The target is an SCP2 domain-containing protein from Candidatus Thermoplasmatota.

Target sequence: MQYVREKLEEARRILAERPELAERLRKRPRKALIRVGEEELLLDTATLEELDSGEPDIVLETDEETFWSIVRGELDAGVAYLSGRVRVKASLADKVYFGKVLKTILEEKA

Starting antibody Fv, with VH and VL each numbered sequentially: VH: QVQLQQSGPDVVRPGVSVKISCKGSGYTSRSLRFHWVKQSHAKSLEWIGVIFTGDSETKYNQKFKGKAAITVDKSSSTAYLELARLTSEDSAIYYCASNYVTSTEEYWGQGTSVTVSS VL: DIVLTQSPATLSVTPGDSVSLSCRASQTVDHLLHWYQQKSHESPRLLIKYISKRMSGIPSRFSGSGSGTDFTLSINSVETEDFGMYFCQQDLLLPETFGAGTKLELK

Predicted starting complex, target first:
């Protein structure tokens, strides 16, 4: 999970420079649980800060090999999602809402 | 731990349907996927499809659309394969396989023999 | 559909021999190529996932290699318990597909 925490730090920096994206997250607070292999991290989507506990609204699950393959660019994230290697348990509305924000943040990293 | 128990063998006449069960064990909040695989006389393996316990989404091999229907009962962690309008070409061993979405480890059922006899 | 072509169809060997089983894909499968073993009267068993990742409990004499469209399962010093069928499988694109298998048998 250390890599995920590093990416959350980068995302928080991007949001500090993009108040419209930060406002979009603040308007729809959710608890997101990210599971990679045997490890997990619960975060507040409004602040991107790690939480100690709570029932998640959004659950993202994948195995460790799939996670690192995506990170290394060896597997396309869209293909991984469509093939069922990455599962997202959330309402359709939440998927659309947070998917757009995530896409924008990932594009800013470039 | 996931342990898979499949329903017993079926001998049926052409034209009827059969429903095979695959029971996992152990309750968990983690998502499971269940695959179904056909093994015919020549020992060839054909992927039929998959179902995910989180949302009951299915994905099918086009070859088996209209022949196979995959369902799941989330409360019992049991996946089902229904085969319709059976012919002799459907005689095979049918396996289920399952794994947690977060794991690379995979578990297989013991197989269910289906024999279609005239 | 992605076609996986396995060769040879049969390998007849003596325990202690080292062997290589070939799997060739009709198009790239990236790293999503996996190997299964099926012994007589048993269910298939996942040996190797993602070209080279050995599953828990699989002996180190099994190894996988390859890239793109050409893949190899190697068994160093075959043991009597290794006889059976070996299948490669891809799950990059649906439908997931298997090779026709290689039978490893006692000479």
């Amino acid at each position: 999970m250390q890599y995920v925490r590093e990416k959350l730090e980068e995302a928080r920096r991007i949001l500090a420079e993009r108040p419209e994206l930060a406002e979009r997250l603040r308007k729809r607070p959710r608890k997101a649980l990210i599971r990679v292999g045997e490890e997990e991290l619960l975060l507040d989507t409004a602040t991107l800060e790690e939480l100690d506990s709570g029932e998640p609204d959004i659950v993202l699950e994948t195995d460790e090999e799939t996670f690192w393959s995506i990170v290394r660019g060896e597997l396309d994230a869209g293909v991984a999602y469509l093939s069922g290697r990455v599962r997202v348990k959330a309402s359709l509305a939440d998927k659309v809402y947070f998917g757009k924000v995530l896409k924008t943040i990932l594009e800013e990293k470039a | 731990q996931v342990q898979l128990q499949q329903s017993g063998p079926d001998v049926v006449r052409p034209g009827v349907s059969v429903k095979i069960s695959c029971k996992g064990s152990g309750y968990t909040s983690r998502s499971l996927r269940f695959h179904w695989v056909k093994q015919s006389h020549a020992k060839s393996l054909e992927w039929i499809g998959v179902i995910f316990t989180g949302d009951s989404e299915t994905k099918y091999n086009q070859k088996f659309k209209g022949k196979a229907a995959i369902t799941v009962d989330k409360s019992s962690s049991t996946a089902y394969l229904e085969l319709a309008r059976l012919t002799s070409e459907d005689s095979a061993i049918y396996y289920c396989a399952s794994n947690y979405v977060t794991s690379t480890e995979e578990y297989w059922g013991q197989g269910t023999s289906v024999t279609v006899s005239s | 559909d992605i076609v996986l072509t396995q060769s040879p169809a049969t390998l007849s060997v003596t325990p202690g021999d080292s062997v290589s089983l070939s799997c060739r894909a009709s198009q790239t499968v990236d790293h999503l190529l996996h190997w299964y073993q099926q012994k007589s009267h048993e269910s298939p068993r996942l040996l190797i996932k993602y070209i080279s990742k050995r599953m828990s409990g699989i002996p180190s004499r099994f190894s996988g290699s390859g890239s793109g469209t050409d893949f190899t399962l190697s068994i160093n010093s075959v043991e009597t318990e290794d006889f059976g069928m070996y299948f490669c499988q891809q799950d990059l694109l649906l439908p997931e597909t298997f090779g026709a298998g290689t039978k490893l048998e006692l000479k």

All structures and changes in binding described here come from computation, not from measurement.

The first mutant carries VH Asp55Leu in CDR-H2, where the aspartate forms a salt bridge with target Arg87. It ranks far worse than the starting design, which remains the incumbent. The model cannot place it reliably on the target, probably because leucine offers no charge to pair with the arginine.

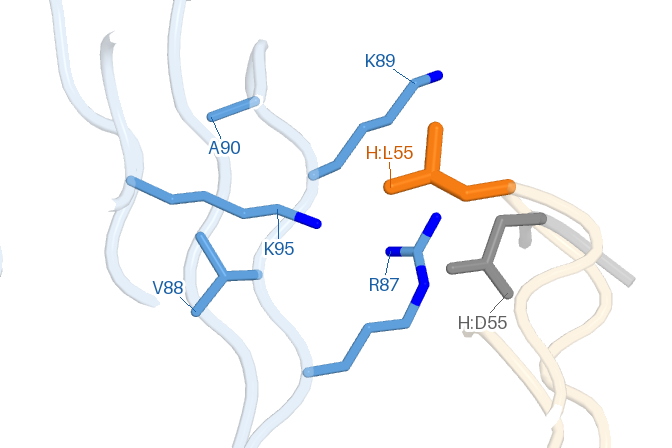
VH Asp55Leu near target Arg87, Val88 and Lys89, with the old side chain in gray, the new one in orange and target residues in blue. Dashes in these pictures mark polar contacts in a single prediction; only those that persist from model to model count as bonds in the text.

VH Ser103Tyr enlarges a CDR-H3 residue that only grazes target Asp63. This mutant comes out far behind in the prediction, with no dependable binding geometry. Although the serine makes little contact, its place in the loop may leave no room for an aromatic ring.

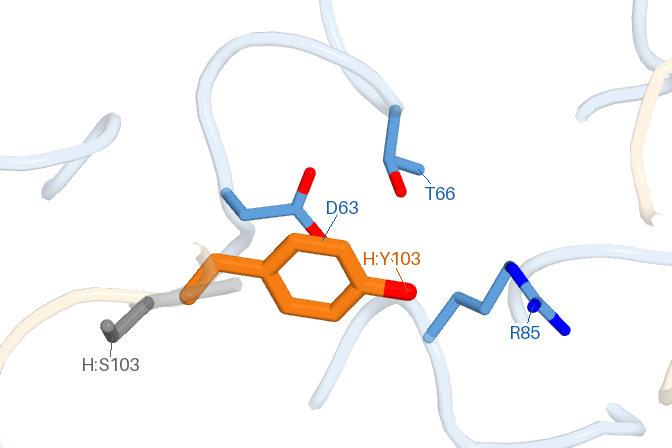
VH Ser103Tyr overlaid on the incumbent's pose, with target Asp63, Thr66 and Arg85.

In the same loop, VH Val101Tyr replaces a valine that rests against target Glu61 and Arg87 and shares a backbone hydrogen bond with Asp63. The mutant is a far poorer predicted binder, and its placement is uncertain. Tyrosine is plausibly too large for the space against the target's strands.

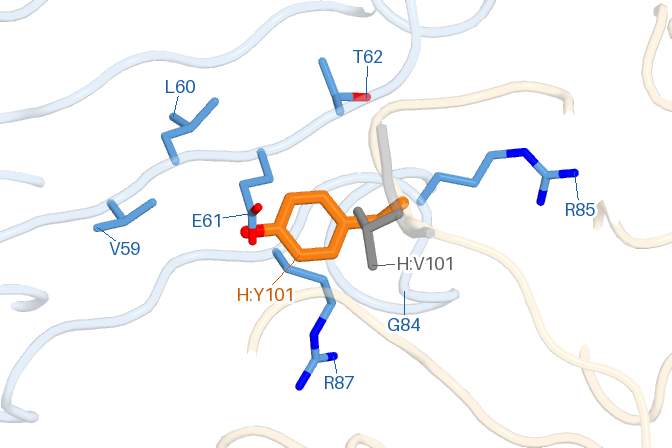
VH Val101Tyr overlaid on the incumbent's pose, with target Glu61, Thr62, Arg85 and Arg87.

VL Leu92Asp alters a CDR-L3 leucine that lightly brushes target Leu75 and Val79. By the model, the mutant is far less likely to bind. No trustworthy complex emerges, perhaps because a short carboxylate is costly to hold beside this nonpolar patch.

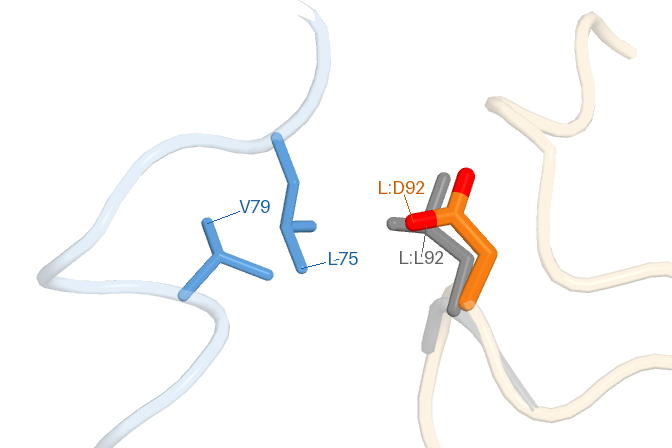
VL Leu92Asp overlaid on the incumbent's pose, with target Leu75 and Val79.

VH Thr102Ala trims a CDR-H3 threonine nestled among target Arg35, Gly37, Glu61 and Thr62. It ranks worse than the incumbent, and its position on the target is unresolved. Alanine lacks the threonine's hydroxyl and branching methyl, so it probably leaves this site underfilled.

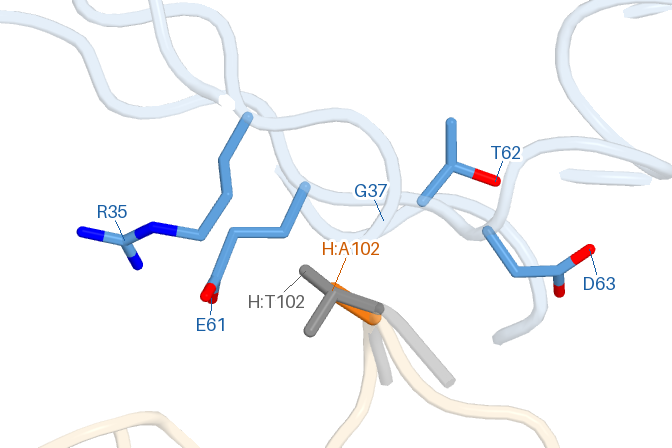
VH Thr102Ala among target Arg35, Gly37, Glu61, Thr62 and Asp63.

VH Ser29Glu puts an acid in CDR-H1, where the serine just reaches target Arg35. The mutant comes out about level in the prediction and is not retained. The glutamate only skims target Arg35 and Lys89, which suggests that opposite charges at the rim add little without a steady pairing.

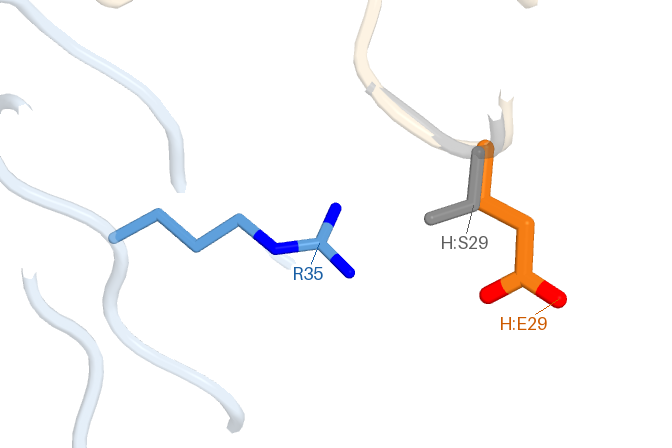
VH Ser29Glu beside target Arg35.

VH Val101Ile adds one carbon to the valine that lies against target Glu61 and Arg87 and bonds through its backbone to Asp63. It ranks about the same, so the incumbent keeps valine. Isoleucine preserves the packing but loses the backbone bond. Elsewhere, VH Arg30 withdraws from target Arg35, VH Ser31 loses its backbone bond to target Glu61, and VL Leu94 meets target Ser83. A modest aliphatic enlargement appears to be absorbed by small, offsetting adjustments.

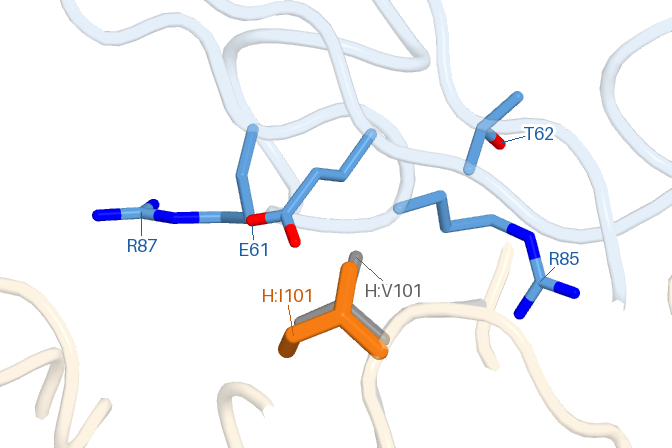
VH Val101Ile with target Glu61, Thr62, Arg85 and Arg87.

VH Thr102Lys introduces a long, positive side chain where threonine contacts target Arg35, Gly37, Glu61 and Thr62. The mutant is predicted to bind far worse and has no well-defined pose. Despite the nearby glutamate, lysine may be too long for the site or be repelled by the arginine.

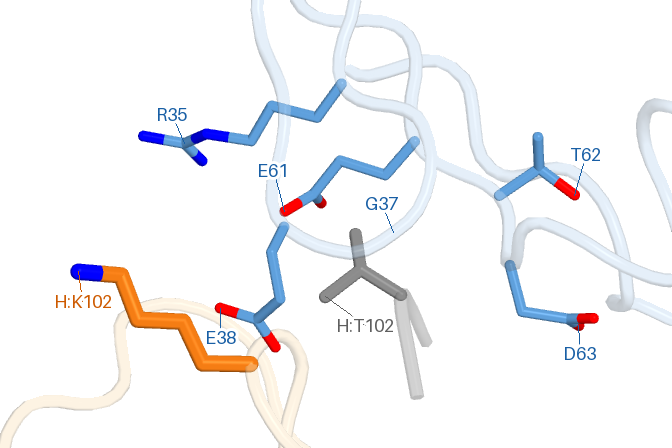
VH Thr102Lys overlaid on the incumbent's pose, with target Arg35, Gly37, Glu38 and Glu61.

In CDR-L1, VL Asp30Leu replaces an aspartate in marginal contact with target Glu74. The mutant comes out ahead in the prediction and becomes the incumbent. The leucine lies against target Leu75, and VL His31 gains packing with target Glu65, while packing is lost between VH Arg30 and target Arg35 and between VH Thr104 and target Asp63. The likely benefit is that a hydrophobic contact replaces the approach of two negative charges.

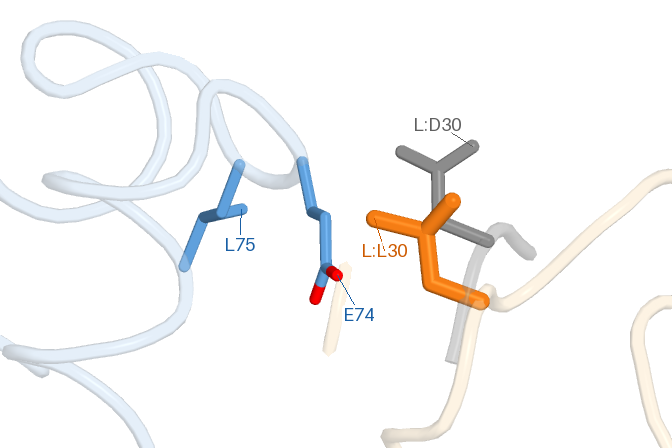
VL Asp30Leu beside target Glu74 and Leu75.

On this background, the next mutant combines VH Thr102Phe with VL Tyr50Met. The threonine contacts target Gly37, Glu61 and Thr62, while the CDR-L2 tyrosine hydrogen-bonds to target Asp63 and leans on Asp63 and Glu65. The pair ranks far worse, and the model settles on no reliable complex. Crowding by phenylalanine and loss of the tyrosine's hydrogen bond are both plausible causes, but they cannot be separated.

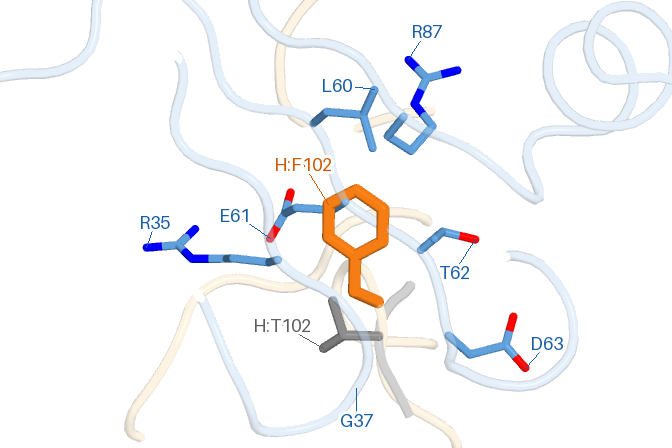
VH Thr102Phe overlaid on the incumbent's pose, with target Arg35, Gly37, Glu61 and Thr62.

VL Leu92Lys revisits the CDR-L3 leucine, now in faint contact with target Leu75, Val79, Ser83 and Arg85. Predicted binding is essentially unchanged, and the swap is not kept. Lysine remains loosely near the last three of these. Its long aliphatic stem may substitute for leucine and carry the charge toward solvent, as aspartate cannot.

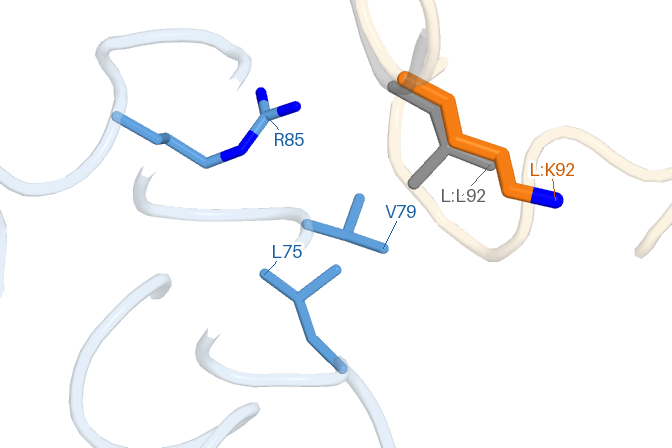
VL Leu92Lys with target Leu75, Val79 and Arg85.

VH Glu57Arg reverses the charge of a CDR-H2 residue that forms a salt bridge with target Arg87. The model makes this mutant far less likely to bind and leaves its orientation in doubt. Attraction presumably turns into repulsion, consistent with the earlier result at VH Asp55.

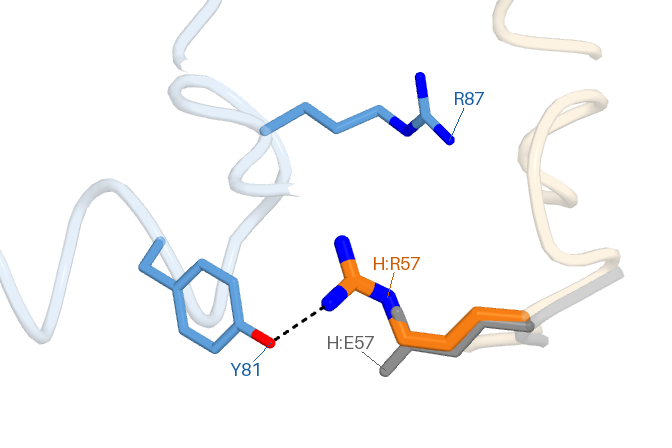
VH Glu57Arg near target Tyr81 and Arg87.

Also in CDR-H2, VH Phe52Leu removes a ring that covers target Gly84 and Arg87. The result is a poorer predicted binder. Leucine still touches the arginine but no longer the glycine, and both the VH Glu57 salt bridge and the VH Ser31 backbone bond to target Glu61 disappear. New contacts from VH Ser31 to target Arg87 and from VH Lys59 to target Leu82 apparently do not compensate. The ring may help position the arginine for its acidic partners.

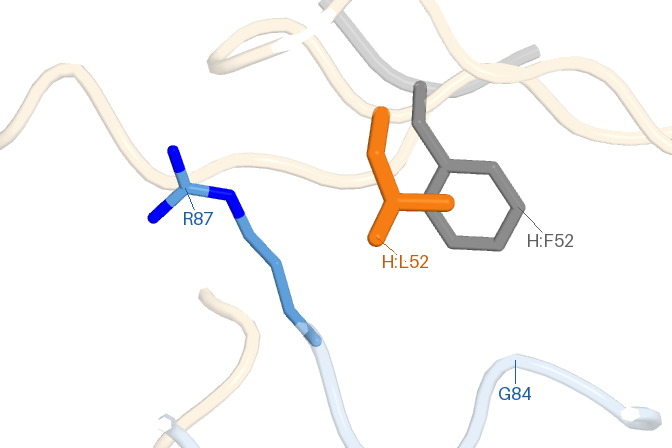
VH Phe52Leu beside target Gly84 and Arg87.

VH Thr104Asp changes a CDR-H3 threonine that, in the incumbent, scarcely contacts target Asp63. It comes out far behind in the prediction, without a credible pose. Repulsion between the two aspartates is a reasonable explanation, although a change in loop shape is also possible.

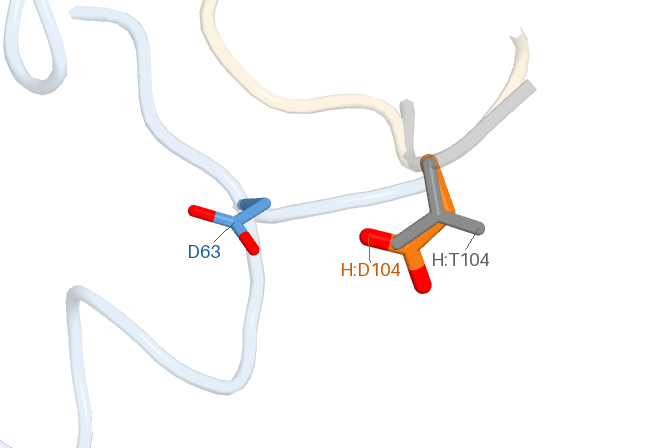
VH Thr104Asp overlaid on the incumbent's pose, with target Asp63.

VH Asn99Gln in CDR-H3 and VL Glu96Gln in CDR-L3 are tested together, and neither original residue touches the target consistently. The mutant ranks better, so both swaps join VL Asp30Leu in the incumbent. Neither glutamine makes a persistent target contact either. VL Leu32 gains packing against target Leu75, and VH Ser31 loses its backbone bond to target Glu61. These contacts do not clearly explain the gain, which may be indirect and cannot be assigned to either swap alone.

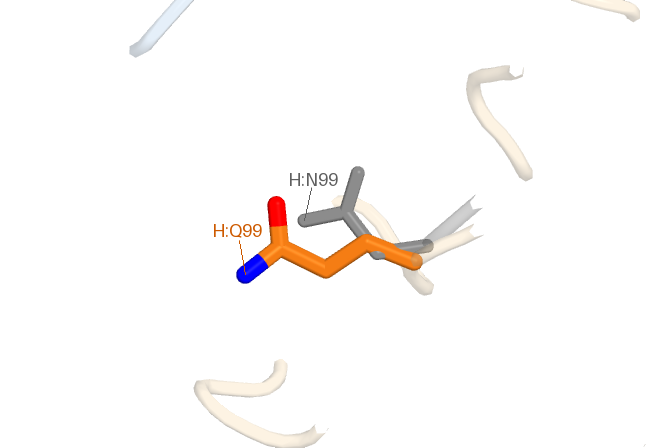
VH Asn99Gln, with no target residue near enough to draw.

VH Ser103Gly removes the CDR-H3 side chain at the position that grazes target Asp63. The mutant is predicted to bind better and replaces the incumbent. Glycine makes the same slight contact, so the interface offers no direct explanation. Given the result with tyrosine here, the loop may benefit from less bulk or from a backbone conformation that glycine adopts more easily.

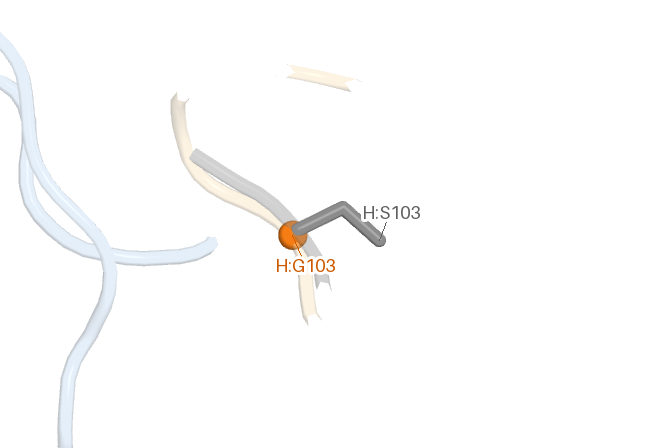
VH Ser103Gly, with no target residue within drawing range.

The best design overall carries VH Asn99Gln, VH Ser103Gly, VL Asp30Leu and VL Glu96Gln. It ranks far better than the starting Fv, and its interface is modelled with confidence.

Final sequence: VH: QVQLQQSGPDVVRPGVSVKISCKGSGYTSRSLRFHWVKQSHAKSLEWIGVIFTGDSETKYNQKFKGKAAITVDKSSSTAYLELARLTSEDSAIYYCASQYVTGTEEYWGQGTSVTVSS VL: DIVLTQSPATLSVTPGDSVSLSCRASQTVLHLLHWYQQKSHESPRLLIKYISKRMSGIPSRFSGSGSGTDFTLSINSVETEDFGMYFCQQDLLLPQTFGAGTKLELK

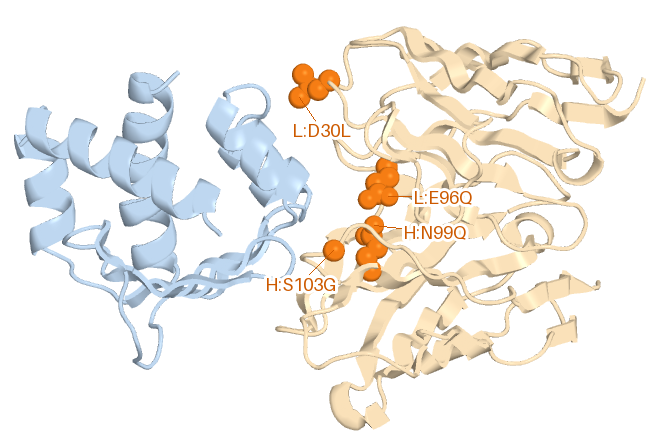
The final complex, with the target in pale blue, the binder in pale orange and the side chains that differ from the start as orange spheres.

Against this target, the predictions favor a binder that meets its arginines with acids and close packing. Target Arg87 calls for carboxylates at VH 55 and 57, phenylalanine in preference to leucine at VH 52, and a compact, branched aliphatic residue at VH 101. Target Arg85 pairs with VL Asp91 in the final model, while VL His31 and VL Tyr50 supply hydrogen bonds around target Asp63, Glu65 and Ser69, although no mutant tests these binder residues individually. Target Leu75 offers a nonpolar surface for leucines at VL 30 and 32.

In CDR-H3, the predictions favor a close fit, with threonine over alanine or lysine at VH 102 and glycine at VH 103. They also favor glutamines at VH 99 and VL 96, taken as a pair. They argue against tyrosine at VH 101 or 103, aspartate at VH 104 or VL 92, and removing or reversing the negative charges that face target Arg87.